Reading a nanobody interface on a carrier domain

A single phenylalanine sits in a helix of our target, a carrier domain-containing protein from Budviciaceae, in a site that also offers greasy neighbors and acidic loops. The binder is a nanobody, numbered sequentially along its chain rather than by an antibody scheme.

Target: MDYLQQSKTILSGCLSVPVDRIEADSTLEGLKPGLDSVTFASIMMEVERRVKKEVPAAEWLDLETAADLARILERHGRE

Starting nanobody: QVQLVESGGGLVQAGGSLRLSCAASGRTSRIKVTGWFRQAPGKEREFVAAIALDDGTTYYADSVKGRFTISRDNAKNTVYLQMNSLKPEDTAVYYCAANRFGVYPNNPEMYKYWGQGTQVTVSS

Computed backbone of the complex, before any changes:
Amino acid sequence: MDYLQQSKTILSGCLSVPVDRIEADSTLEGLKPGLDSVTFASIMMEVERRVKKEVPAAEWLDLETAADLARILERHGRE
Amino acid sequence: QVQLVESGGGLVQAGGSLRLSCAASGRTSRIKVTGWFRQAPGKEREFVAAIALDDGTTYYADSVKGRFTISRDNAKNTVYLQMNSLKPEDTAVYYCAANRFGVYPNNPEMYKYWGQGTQVTVSS
Repeated sequence: MDYLQQSKTILSGCLSVPVDRIEADSTLEGLKPGLDSVTFASIMMEVERRVKKEVPAAEWLDLETAADLARILERHGRE
Repeated sequence: QVQLVESGGGLVQAGGSLRLSCAASGRTSRIKVTGWFRQAPGKEREFVAAIALDDGTTYYADSVKGRFTISRDNAKNTVYLQMNSLKPEDTAVYYCAANRFGVYPNNPEMYKYWGQGTQVTVSS
């Protein structure tokens, strides 16, 4: 499973940014200046929909990059 | 890195008022929510109030609605909690907390940065 590609797909949809503009080190705020809490919530909801469970709140506190989101998907996308 | 420092706690008689301040320093430009939580001895930390720093939306626990007012001064990076009509049940250590996003502002686990706390004691 390519978790970085999943991360890019989620960010592309939630931030309205072409997927080919997203790199592993792209920051969420760099991709969407002025990122607000509603948009951040949509990212959280899409991750939880894909992993089919609630993700612990602590996972979100340090989320900065597409790679960070990929790590969350990987940690919670496995049995 | 963000540091939060609370001030304004103390001893007050029931029916009195106090104003708490939460001064933020460091990389504060990304902080979008500041909240107040409190913890009495032997109890869980509980939500008191929060304010979204971008649009000013406020949130209050039912137990403090109408008595407490949260406000902000973005130029000073400071959030205030005006506590009126204080009751002995309000006695607790009060903590300010902050995060980049105001998702679930009543959940303490959604806050990355925490102050050290200030004691509020309401005598009868």

Every structure and outcome here is computed, and none has been confirmed by experiment. Each variant is built on the running best and compared with it. Substitutions are always in the nanobody, whose binding loops are CDR1, CDR2 and CDR3.

Q: Phe101 in CDR3 rests against the target's Leu35, Asp36, Ser37 and Phe40. What is your best estimate of how Phe101→Met affects binding?

A: It weakens, by this estimate. No reliable pose emerges, perhaps because a flexible chain cannot replace a flat ring.

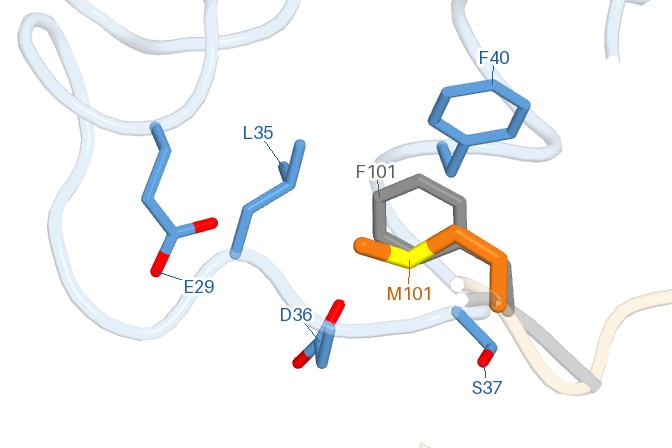
Phe101→Met near target Leu35, Ser37 and Phe40, with the old side chain gray, the new one orange and target residues blue. In every panel, a dashed line is a polar contact in that particular model; only those that persist from model to model count as bonds in the text.

Q: Arg30 in CDR1 forms a salt bridge with target Glu64. Does Arg30→Met give the target a stronger partner?

A: No, a weaker one is predicted, with an uncertain pose. Methionine cannot make the bridge, though that need not be the cause.

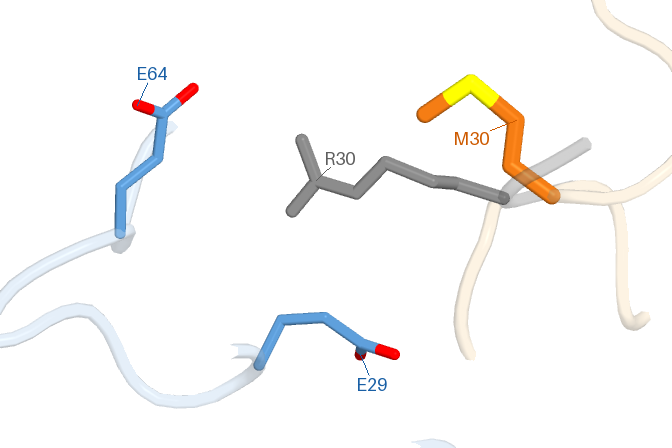
Arg30→Met near target Glu29 and Glu64.

Q: Met110 in CDR3 touches target Met44 and Ala57. What happens to binding with Met110→Trp?

A: It likely goes up, and this becomes the running best. Trp110 keeps both contacts and adds target Phe40 and Trp60, so its broad ring probably covers the hydrophobic patch better. The loop adjusts: Arg100 gains a hydrogen bond to the target's Leu61 backbone and Val103 reaches Phe40, while Phe101 leaves Leu35 and Ser37, and Gly102 loses its bond to Ser37.

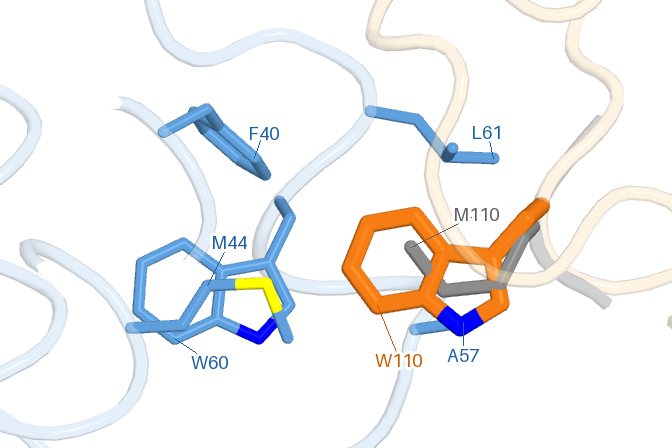
Met110→Trp with target Phe40, Met44, Ala57 and Trp60.

Q: Arg30 still pairs with target Glu64. Would you expect Arg30→Asn to strengthen, weaken or preserve binding?

A: Strengthen, by this estimate, so Asn30 is carried forward. It makes no lasting target contact, leaving the gain unexplained, but the salt bridge appears dispensable.

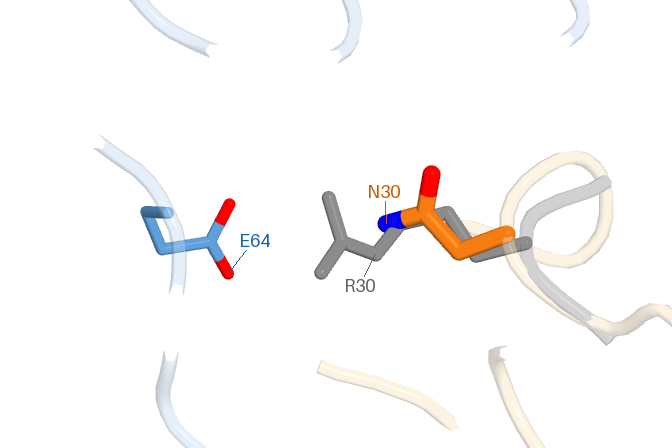
Arg30→Asn near target Glu64.

Q: Val103 in CDR3 leans on target Phe40. Could you check whether Val103→Thr makes a stronger partner?

A: No, a far weaker one in the model, which finds no convincing pose. Threonine has valine's shape, so its hydroxyl may be unwelcome beside the aromatic ring.

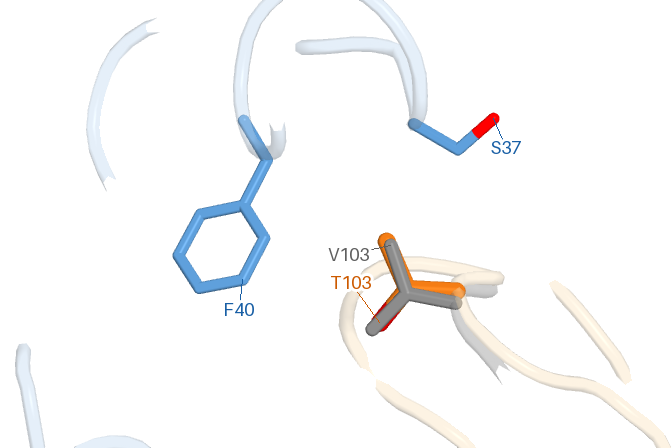
Val103→Thr beside target Ser37 and Phe40.

Q: Phe101 now packs against target Phe40. What happens in the Phe101→Pro variant?

A: Binding likely falls sharply. Pro101 touches target Phe40 and Leu61, but Val103 and Trp110 both lose Phe40. Removing the aromatic ring may unsettle the packing around it.

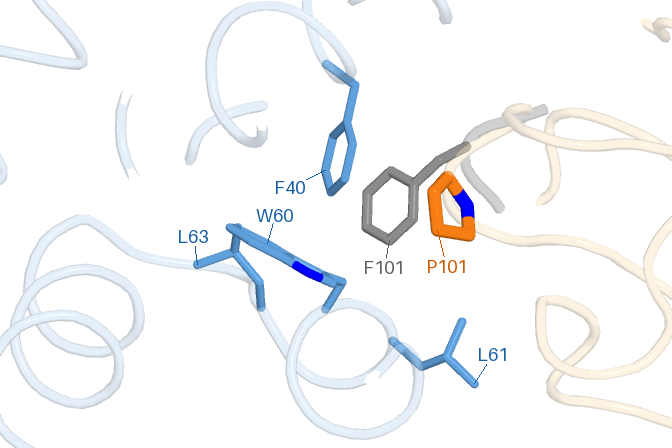
Phe101→Pro among target Phe40, Trp60, Leu61 and Leu63.

Q: At that same contact with target Phe40, how would you estimate Phe101→Val?

A: Binding weakens greatly, by this estimate, and the pose is unresolved. Being hydrophobic seems insufficient without the size or flatness of a ring.

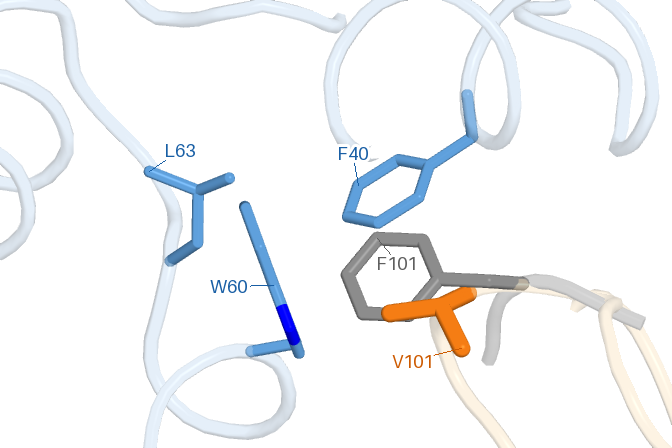
Phe101→Val near target Phe40, Trp60 and Leu63.

Q: Glu109 in CDR3 grazes target Ala57 and Leu61. Does Glu109→Asp offer a stronger partner?

A: No, a roughly equivalent one is predicted, so Glu109 stays. Aspartate grazes the same residues, suggesting that length matters little at this edge.

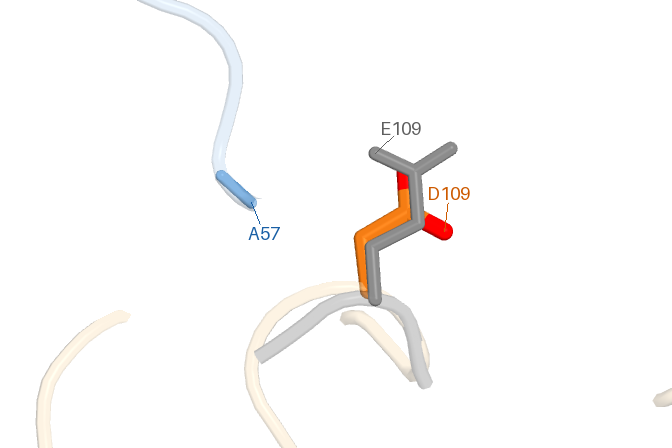
Glu109→Asp near target Ala57.

Q: Arg100 in CDR3 bonds to the target backbone at Leu61 and Leu63 and pairs with Glu64, while Phe101 meets Phe40. What happens with Arg100→Lys/Phe101→Ile?

A: Binding likely drops steeply. Lys100 keeps only the Leu61 bond, plausibly because it lacks arginine's fan of hydrogen bond donors. Ile101 touches target Phe40, Trp60 and Leu61, but Val103 and Trp110 lose Phe40. Either substitution could be responsible.

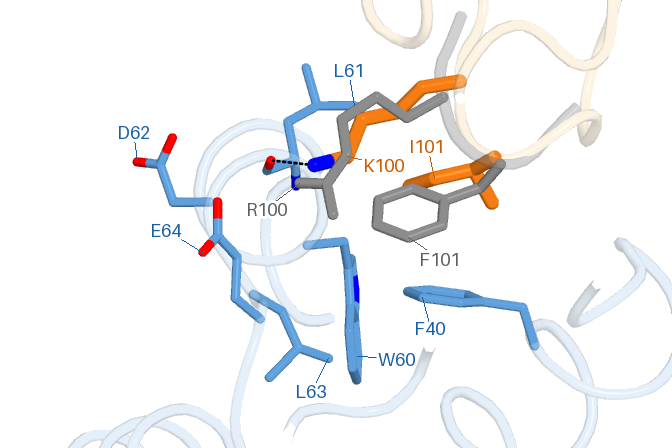
Arg100→Lys/Phe101→Ile with target Phe40, Leu61, Leu63 and Glu64.

Q: Ala52 in CDR2 has no steady contact, and Phe101 rests on target Phe40. What is your estimate for Ala52→Arg/Phe101→Trp?

A: Predicted binding strengthens, and both join the running best. Arg52 hydrogen bonds to target Ser37. Trp101 packs against Leu35 and Phe40, bonds through its own backbone to Ser37, and bonds to the target's Trp60 backbone. Tryptophan offers both a ring and a donor, which may suit this spot, but the credit cannot be divided.

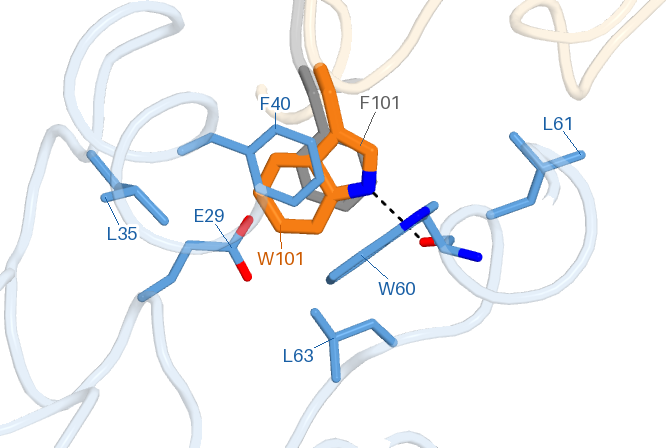
Phe101→Trp among target Leu35, Phe40, Trp60 and Leu63.

Q: Val103 still touches target Phe40. With these new neighbors, does Val103→Thr give a stronger partner?

A: No, a much weaker one is computed. This time Thr103 holds the Phe40 contact, so the likely cost is polarity in a greasy place.

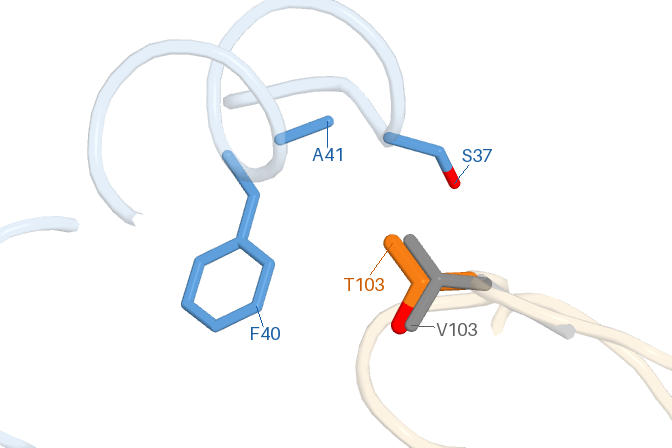
Val103→Thr near target Ser37, Phe40 and Ala41.

Q: Gly102 in CDR3 just brushes target Ser37. What happens to binding with Gly102→Arg?

A: It likely goes far down, with no dependable pose. There may be no room for a side chain.

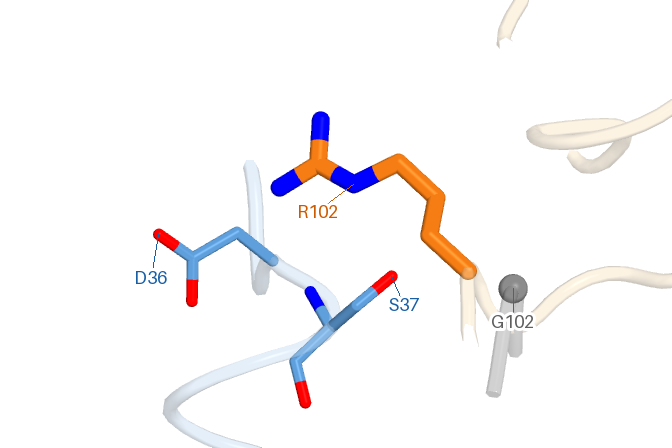
Gly102→Arg laid onto the earlier design's pose, near target Asp36 and Ser37.

Q: How would you estimate the smaller Gly102→Ser, at the same light contact with target Ser37?

A: Binding weakens severely, by this estimate, and the pose is again uncertain. The loop may need glycine's backbone freedom as well as its small size.

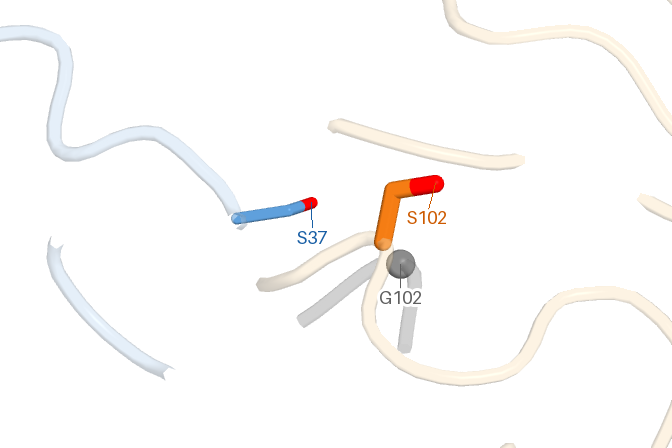
Gly102→Ser beside target Ser37.

Q: Lys32 in CDR1 hydrogen bonds to the target's Leu35 backbone, and Glu109 skims Ala57 and Leu61. Does Lys32→Met/Glu109→Asp make a stronger partner?

A: No, a far weaker one is expected. Met32 only grazes target Leu35, Asp36 and Ser37, and Asp109 remains peripheral. Gly102 gains a bond to Ser37 and Val103 reaches Met44, but Trp101 loses both hydrogen bonds and Arg100 loses its bond to Leu63. Since Glu109→Asp alone was neutral earlier, the missing lysine amine is the likelier cause.

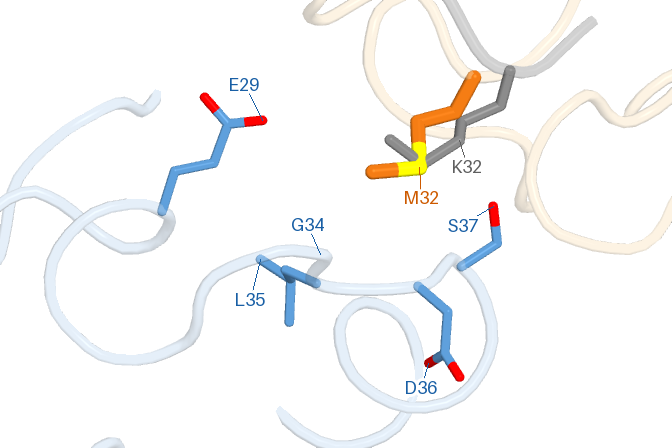
Lys32→Met near target Leu35, Asp36 and Ser37.

Q: Tyr104 in CDR3 lightly touches target Met44. What happens in the Tyr104→Met variant?

A: Binding likely goes down. Met104 has no steady contact, though so faint a loss explains little. The ring might instead support the loop.

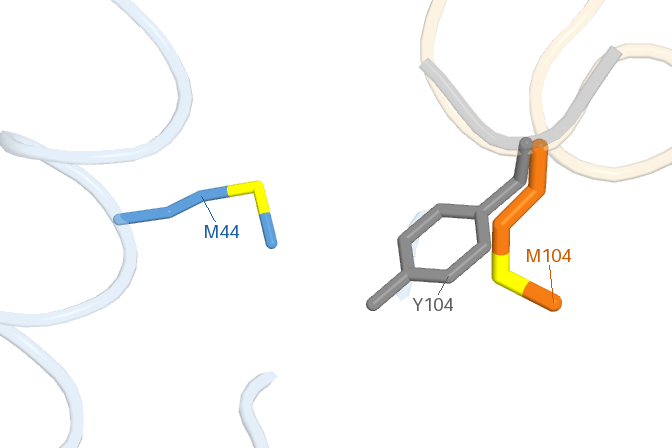
Tyr104→Met near target Met44.

Q: Pro105 in CDR3 makes no lasting target contact. Would you expect Pro105→Val to change binding?

A: It strengthens, by this estimate, and Val105 enters the running best. It also stays off the target, so contacts offer no explanation. Releasing proline's backbone constraint may help the loop settle.

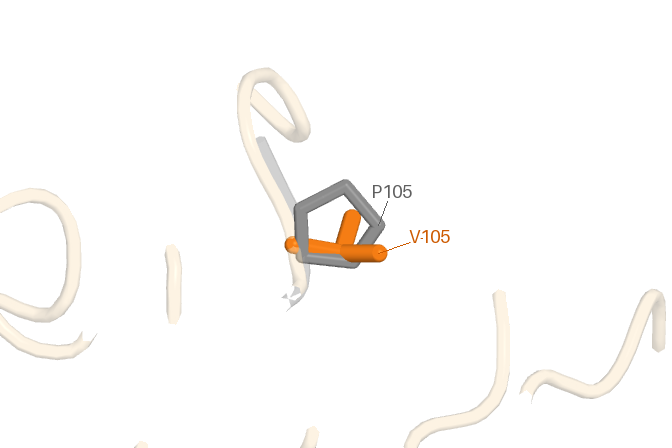
Pro105→Val, with no target residue close enough to draw.

Q: Asn30 brushes target Glu29, and Arg52 bonds to Ser37. Could you check whether Asn30→Ser/Arg52→Leu gives a stronger partner?

A: No, the prediction is a much weaker one. Neither new residue holds a contact. Val103 gains target Met44, but Lys32 and Trp101 lose their hydrogen bonds. Arg52 may steady that network, although this pair does not isolate it.

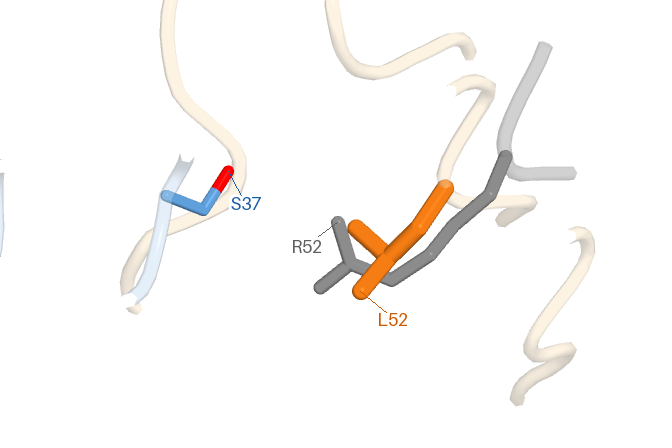
Arg52→Leu near target Ser37.

Q: Gly102 still sits lightly against target Ser37. What happens with Gly102→His?

A: Binding likely plunges, and no trustworthy pose appears. Like arginine and serine, histidine probably crowds or strains the loop.

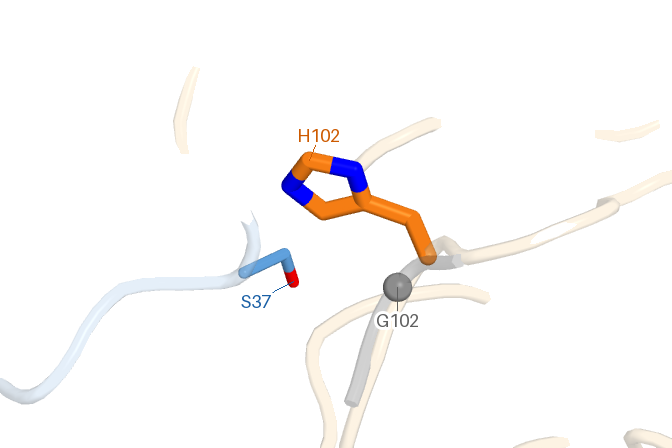
Gly102→His beside target Ser37.

Q: Arg100 holds the target's Leu63 backbone and Glu64, while Gly102 grazes Ser37. What is your estimate for Arg100→Leu/Gly102→Glu?

A: Predicted binding weakens drastically, with no settled pose. Leucine cannot make arginine's polar contacts, but losing the glycine could be enough by itself.

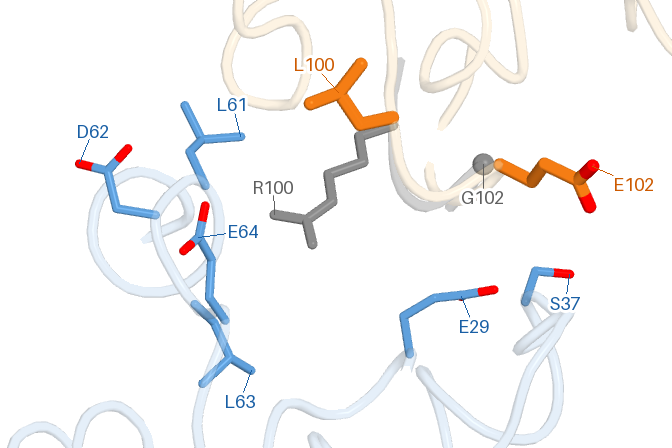
Arg100→Leu/Gly102→Glu near target Ser37, Leu63 and Glu64.

The overall best carries Arg30→Asn/Ala52→Arg/Phe101→Trp/Pro105→Val/Met110→Trp. It is predicted to bind far better than the start, with a confidently modelled interface.

Final nanobody: QVQLVESGGGLVQAGGSLRLSCAASGRTSNIKVTGWFRQAPGKEREFVAAIRLDDGTTYYADSVKGRFTISRDNAKNTVYLQMNSLKPEDTAVYYCAANRWGVYVNNPEWYKYWGQGTQVTVSS

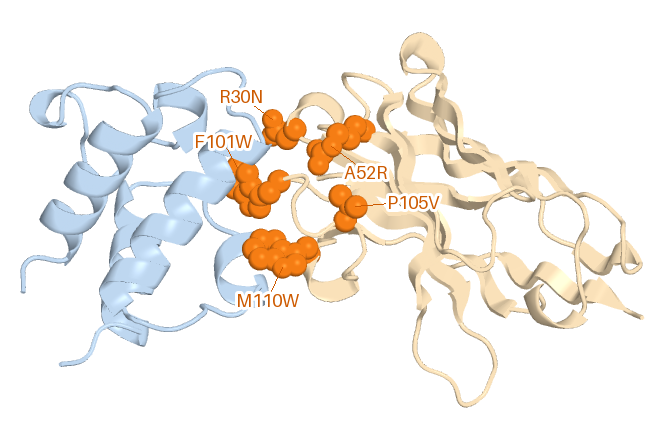
The whole final complex, with the target pale blue, the nanobody pale orange and side chains that differ from the start as orange spheres.

So what does this target want? The predictions favor large aromatics around its Phe40. The nanobody's Trp110 covers Phe40, Met44, Ala57 and Trp60, while Trp101 packs on Leu35, Phe40 and Leu63 and adds hydrogen bonds. Between them in the loop, position 103 prefers nonpolar valine to threonine.

Around that core, the predictions favor positively charged hydrogen bond donors: Lys32 for the target's Leu35 backbone, Arg52 for Ser37, and Arg100 for the Leu63 backbone and Glu64. The evidence for these comes from paired substitutions, so it is less direct. Lys112, never varied, lies against target Leu61 and pairs with Asp62.

The predictions argue against nonaromatic residues at 101, replacing Gly102, and trading Tyr104 for methionine. They also favor Asn30 and Val105, which make little or no target contact, so positions outside the main interface deserve attention too.